Editing a minibinder against an HNH endonuclease

The target is an HNH endonuclease, or possibly one domain of it, from a family of enzymes that cut nucleic acids.

Target sequence: MIDIALKKLCRCGKVIDYNKRMCDECKNKYDKSKKESYKEYKKNRKDNREQKFYSSKEWIPVRDMVRRKYNNICLYSYYVNKEIKYCNVMHHIIELKENWDKRLDIDNLIPLSDKVHKIVHRAYDRSAKDKKEMQELLRELKRKYEKEFGTNLKS

Starting binder sequence: MISKALLIFLEFLLKMVEKAEASPSTTEEEVDQLEDIAESFFENNHEKFNDEQARLYEKIMAVLARAKKRFQ

Here is the predicted structure of the unmutated complex.
Amino acid sequence: MIDIALKKLCRCGKVIDYNKRMCDECKNKYDKSKKESYKEYKKNRKDNREQKFYSSKEWIPVRDMVRRKYNNICLYSYYVNKEIKYCNVMHHIIELKENWDKRLDIDNLIPLSDKVHKIVHRAYDRSAKDKKEMQELLRELKRKYEKEFGTNLKS
Amino acid sequence: MISKALLIFLEFLLKMVEKAEASPSTTEEEVDQLEDIAESFFENNHEKFNDEQARLYEKIMAVLARAKKRFQ
Repeated sequence: MIDIALKKLCRCGKVIDYNKRMCDECKNKYDKSKKESYKEYKKNRKDNREQKFYSSKEWIPVRDMVRRKYNNICLYSYYVNKEIKYCNVMHHIIELKENWDKRLDIDNLIPLSDKVHKIVHRAYDRSAKDKKEMQELLRELKRKYEKEFGTNLKS
Repeated sequence: MISKALLIFLEFLLKMVEKAEASPSTTEEEVDQLEDIAESFFENNHEKFNDEQARLYEKIMAVLARAKKRFQ
């Protein structure tokens, strides 16, 4: 009498017990793929909210007011590079993804050129320490400008 | 009393607009950006200008007007 245990092929070709859906390797890939799909869904929701915010009726007047109060210049270029550069970006010192509630706070906004904005983001991405130091520098640049020119956003 | 910050900014801006006017490669967008900077600075600070600062501003605007003629 031959005692034969039932076997089947996984989709990848491995021989597995008949009662399994897939081999352990395929199950791990399946579970990993499900996690990655959920991460992508969450990322896309955040990106849509930020995109909508940057074209919103709430944002544009605040951006334009802060830009004008700082004379349309990049503050980093003025104090660090010793040059006058037109601002192309209104940067959130604490990013939208870190704290959505600070998105309209004037104290959280600084005008930067495109080039400087890339430098700032590289510092943010390098390490938590570099990010904190850059954030403190950006706040100090705002304070220095306001002190030198008497720029009070409540004037 | 003369505000040093206002004078430093205006002297700096004057050098930049003179450089832009002298360069044949300067674009219309670059001249428009310099004009935006000069006009916003005037809007925010003109009440604090002394005679020297007002003269520097007038010179900046004259140089910008000449630079703009290239694009008309």

The target's site includes R68, Y78, E148 and F149 in helices, and N71, N72, I73, I84 and Y86 in loops. The 72-residue minibinder meets it with helices 1 and 2. Every structure and binding effect here is computed rather than measured.

Each mutant is made from the current lead, initially the starting binder, and replaces it only where stated. Edited positions are the binder's, and the residues they touch are the target's.

In helix 2, I37 packs against I73, I84 and Y86, while N44 hydrogen-bonds to N71 and the R68 backbone. Do I to T at position 37 and N to S at 44 reduce affinity?

Prediction: Yes, sharply. No reliable pose emerges. A smaller, polar threonine may suit this hydrophobic patch poorly, but the shortened partner for N71 could also matter.

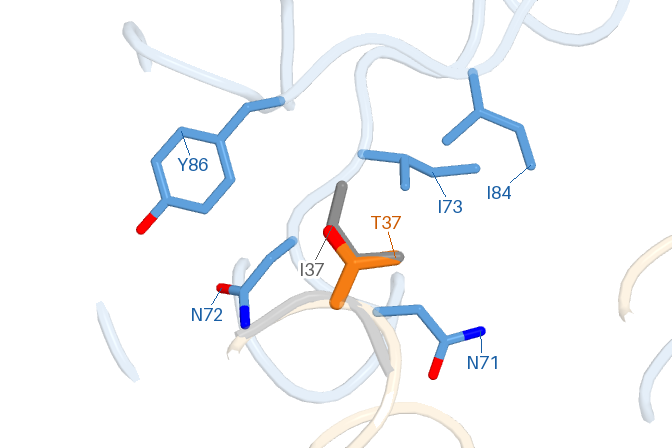
I to T at 37 on the earlier pose, near target I73, I84 and Y86, with old side chains gray, new ones orange and target residues blue. In every panel, a dashed line is a polar contact in that particular model; the discussion ignores those that don't recur across predictions.

In helix 1, F9 contacts I73, Y78, I84 and F149, and F12 contacts Y78, K82, E83 and I84. Are F to H at position 9 and F to D at 12 harmful or helpful?

Prediction: Neither; roughly neutral. H9 keeps I84 and F149, while D12 only grazes I84. Much of this aromatic packing appears dispensable.

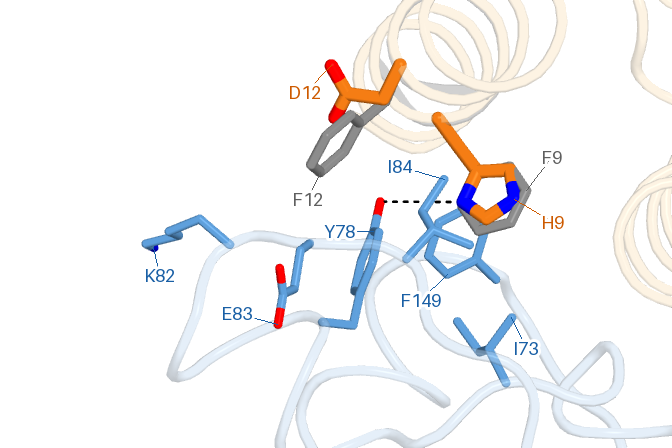
F to H at 9 and F to D at 12, near target Y78, I84 and F149.

A5 rests against E148 and F149, L6 against F149, and S40 hydrogen-bonds to N71 and N72. What is the verdict on A to K at position 5, L to I at 6 and S to I at 40?

Prediction: A help, and this mutant becomes the current lead. K5 adds a salt bridge to E148, I6 keeps F149, and I40 packs against R68, N71 and N72. The binder's D36 and I37 backbone gain hydrogen bonds to N72 and N71, respectively. Charge pairing and added packing are both plausible causes.

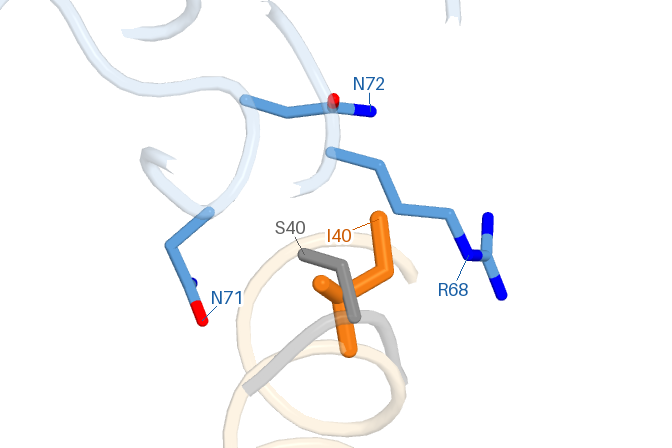
S to I at 40, near target R68, N71 and N72.

K5 pairs with E148, and both K5 and I6 contact F149. Could K to R at position 5 and I to V at 6 give a tighter hold?

Prediction: No, a looser hold. R5 preserves the salt bridge, but the shorter V6 scarcely reaches F149. Lost packing may contribute, though arginine cannot be ruled out.

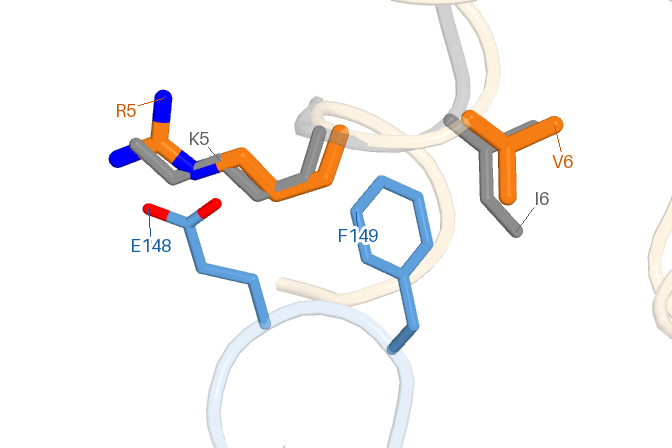
K to R at 5 and I to V at 6, near target E148 and F149.

I2 grazes E148, F9 contacts I73, Y78, I84 and F149, and I37 sits against I73, I84 and Y86. With I to V at position 2, F to Y at 9 and I to F at 37, does the mutant or the current lead bind more strongly?

Prediction: The current lead, by far. The pose shifts: V2 reaches F149, Y9 loses I73, and F37 adds K85 but loses its backbone hydrogen bond to N71. The bulkier side chains may be displacing the binder.

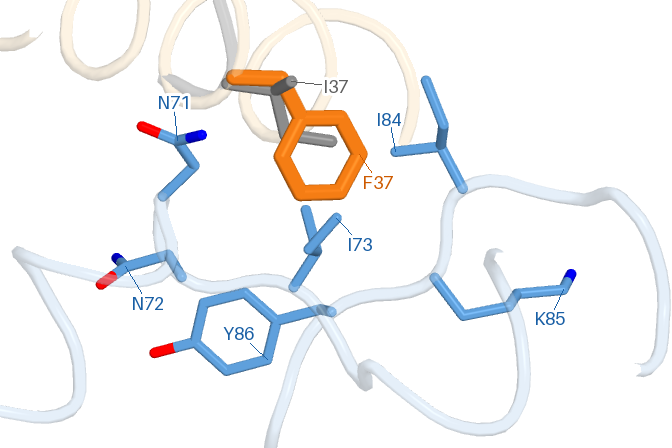
I to F at 37, with the old binder on the new pose, near target I73, I84, K85 and Y86.

I2 brushes E148, and Q33 in helix 2 lies against Y86. Do I to L at position 2 and Q to A at 33 reduce affinity?

Prediction: Yes, affinity seems to decrease. L2 finds no lasting partner, and A33 still touches Y86. The binder's D36 loses its hold on N72 and Y86, but these changes offer no firm explanation.

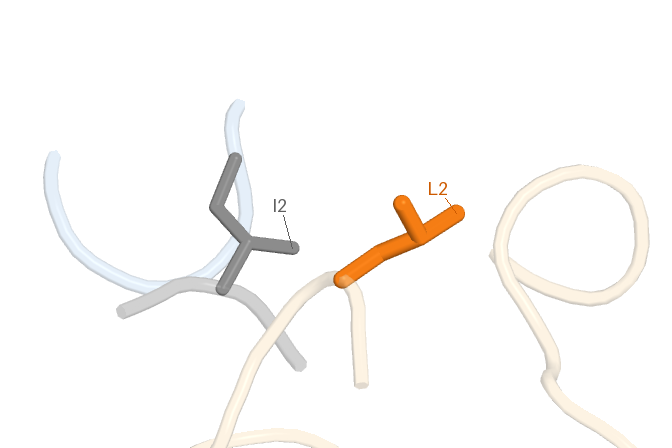
I to L at 2, with the old binder on the new pose and no target residue close enough to draw.

F9, F12 and M16 all contact I84, and both rings also meet Y78. Are F to K at position 9, F to N at 12 and M to I at 16 harmful or helpful?

Prediction: Very harmful, with no dependable pose. Since aspartate is tolerated at 12, suspicion falls more on lysine's charge among hydrophobic neighbours, or on the branched I16.

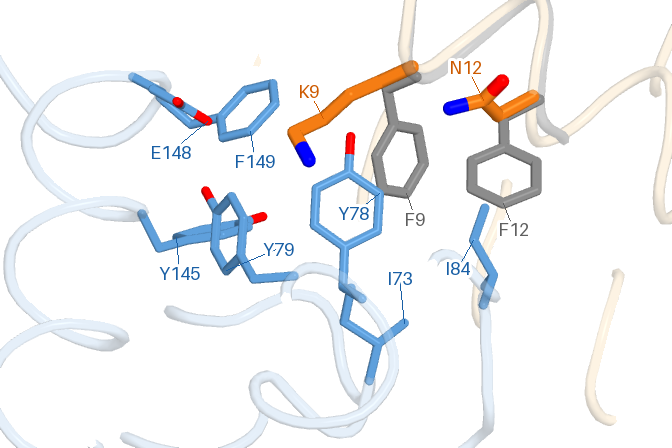
F to K at 9 and F to N at 12 on the earlier pose, near target I73, Y78, I84 and F149.

I8 skims Y78, F12 lies across Y78 and K82 to I84, and Q33 meets Y86. Are I to S at position 8, F to G at 12 and Q to V at 33 a help, a hindrance or neither?

Prediction: Neither, really. S8 makes no lasting contact, G12 hardly touches I84, and V33 keeps Y86. Again, the ring at 12 seems optional.

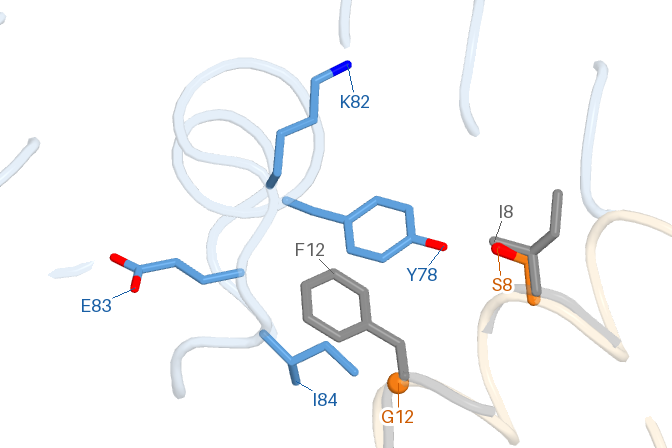
I to S at 8 and F to G at 12, near target Y78, K82, E83 and I84.

D36 hydrogen-bonds to N72 and Y86, and I40 packs against R68, N71 and N72. Could D to I at position 36 and I to M at 40 tighten the hold?

Prediction: No, it stays similar. I36 packs against its former hydrogen-bond partners, M40 keeps R68 and N71, and the binder's E43 loses its salt bridge to R68. Nonpolar contact may suffice here.

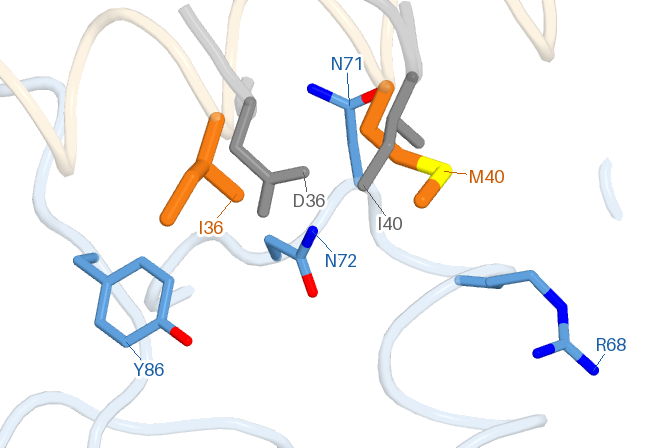
D to I at 36 and I to M at 40, near target R68, N71, N72 and Y86.

N44 hydrogen-bonds to the R68 backbone, and N45 only skims F149. With N to H at position 44 and N to M at 45, which binds more strongly, mutant or current lead?

Prediction: The mutant, which becomes the current lead. H44 lightly touches R68, K69, N71 and N152. M45 packs against F149, while the binder's I6 and K48 lose their packing and backbone hydrogen bond there, respectively. Methionine's flexible, nonpolar chain against that ring is a likely benefit, though it is not tested alone.

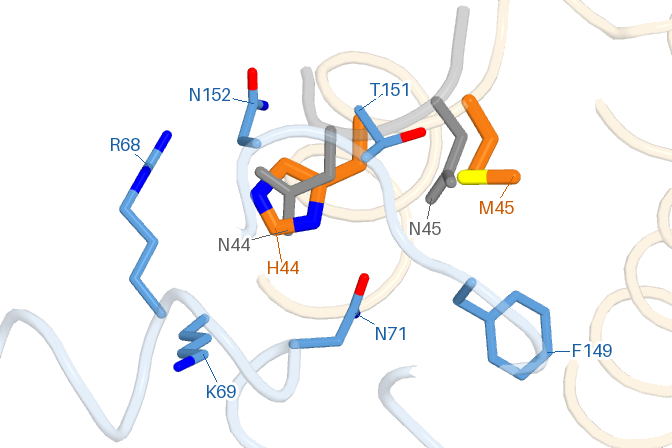
N to H at 44 and N to M at 45, near target R68, N71 and F149.

I6 now only grazes F149, while I37 still contacts I73, I84 and Y86. Do I to V at position 6 and I to L at 37 reduce affinity?

Prediction: Yes, greatly. V6 also grazes F149, but L37 trades I84 for N72. The binder's F9 loses I73, and its L13 loses I84. Leucine is just as hydrophobic, so its different branching is the likely problem.

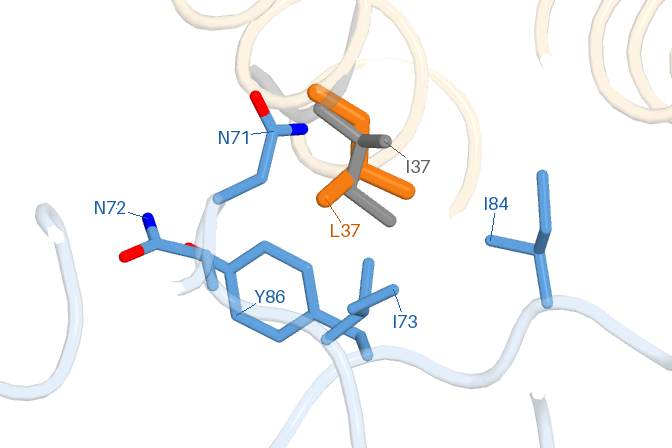
I to L at 37, near target N72, I73, I84 and Y86.

I40 contacts R68, N71 and N72, and E43 forms a salt bridge with R68. Are I to Q at position 40 and E to Q at 43 harmful or helpful?

Prediction: Harmful. Q40 keeps R68 and N71, and Q43 has no stable partner. The mutant with M40 loses the same bridge without evident cost, which points toward polarity at 40.

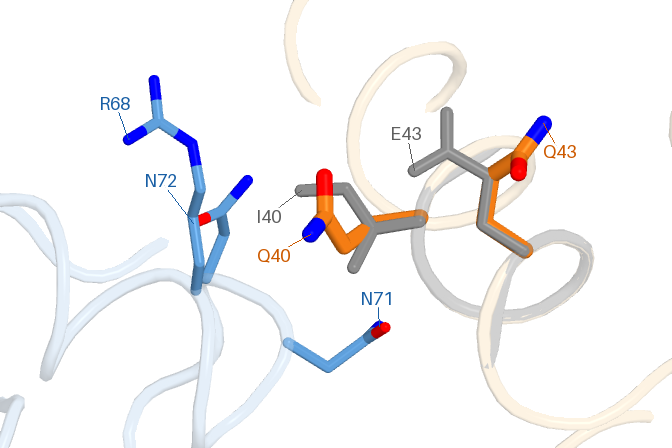
I to Q at 40 and E to Q at 43, near target R68, N71 and N72.

E43 pairs with R68, and M45 rests on F149. What is the verdict on E to Y at position 43 and M to W at 45?

Prediction: Neither help nor hindrance. Y43 packs against K154 instead, and W45 stays on F149. Another large hydrophobic residue apparently serves at 45.

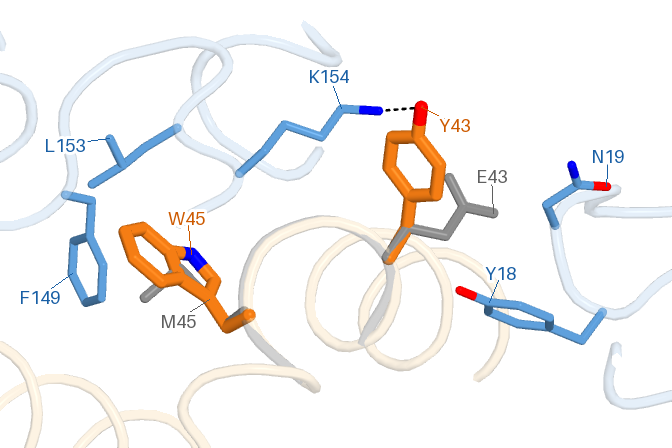
E to Y at 43 and M to W at 45, with the old binder on the new pose, near target F149, L153 and K154.

I37 contacts I73, I84 and Y86, H44 brushes R68, K69, N71 and N152, and K48 hydrogen-bonds to T151. Could I to L at position 37, H to E at 44 and K to S at 48 give a tighter hold?

Prediction: No, a far looser one, without a trustworthy pose. Leucine at 37 is again suspect, although the other edits may contribute.

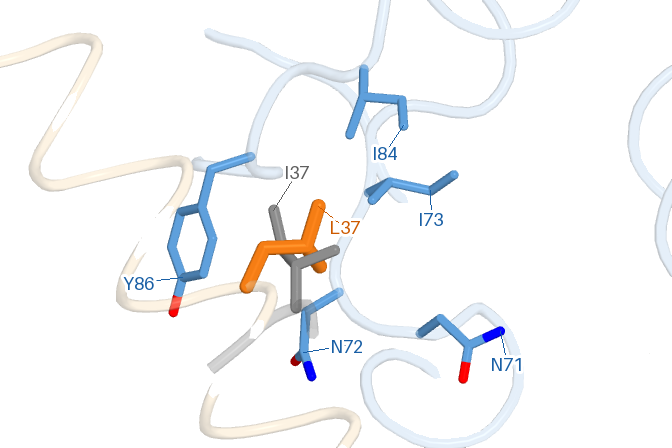
I to L at 37, near target N71, I73, I84 and Y86.

D36 hydrogen-bonds to N72 and Y86, and E43 pairs with R68. With D to G at position 36 and E to Q at 43, does the mutant or the current lead bind more strongly?

Prediction: Neither; they look equivalent. G36 makes no lasting contact, and Q43 hydrogen-bonds to R68. Neither acid seems essential, adding to the suspicion of Q40 earlier.

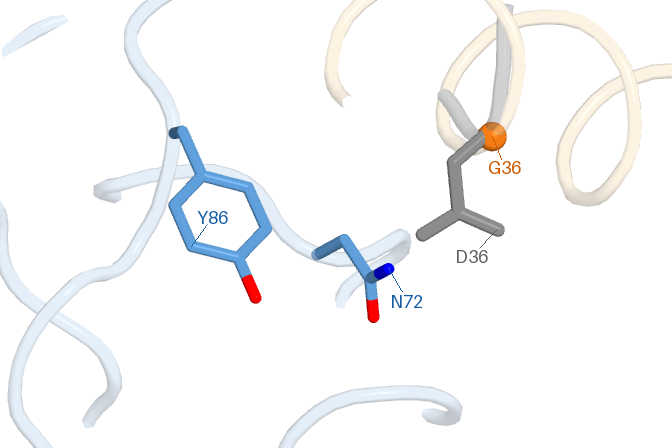
D to G at 36, near target N72 and Y86.

I2 grazes E148, I37 contacts I73, I84 and Y86, and F41 packs against N71 and F149. Do I to Y at position 2, I to S at 37 and F to M at 41 reduce affinity?

Prediction: Yes, drastically, and no convincing pose is found. Serine probably leaves the hydrophobic patch unfilled, though Y2 or M41 may share responsibility.

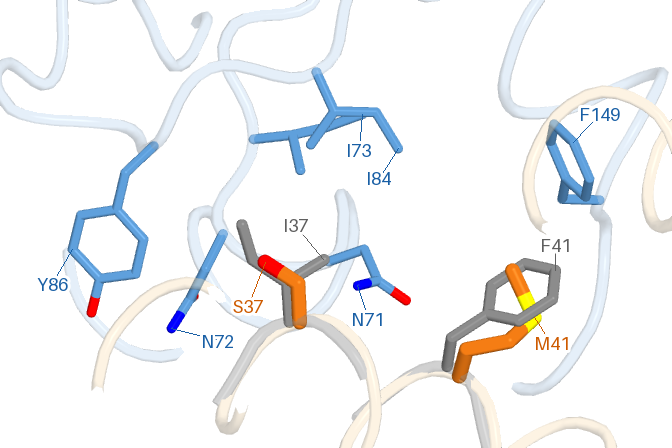
I to S at 37 and F to M at 41 on the earlier pose, near target I73, I84, Y86 and F149.

The best design is the current lead, carrying K5, I6, I40, H44 and M45. It is predicted to bind far better than the start, with a confidently modelled interface.

Final binder sequence: MISKKILIFLEFLLKMVEKAEASPSTTEEEVDQLEDIAEIFFEHMHEKFNDEQARLYEKIMAVLARAKKRFQ

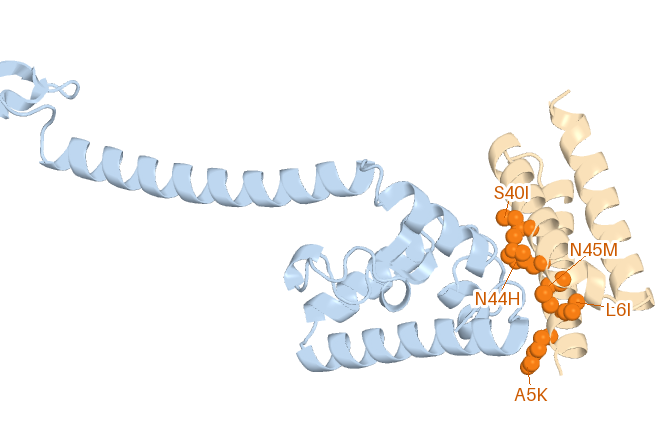
The final complex, with the target pale blue, the binder pale orange and side chains changed from the start as orange spheres.

The predictions favor isoleucine at binder position 37, against the target's I73, I84 and Y86. Every mutant replacing it, whether with a polar, bulkier or differently branched residue, fares far worse, although each carries other edits. They also favor nonpolar isoleucine or methionine at 40, beside R68 and N71, and methionine or tryptophan at 45, on F149. Lysine at 5, facing E148, and histidine at 44 each arrive in an improved mutant. F9 and F41 are worth keeping around F149, though histidine is tolerated at 9.

Positions 12, 36 and 43 appear permissive despite their contacts. Beyond replacing I37, the predictions caution against glutamine at 40, valine at 6, and lysine or tyrosine at 9, none of which is tested alone.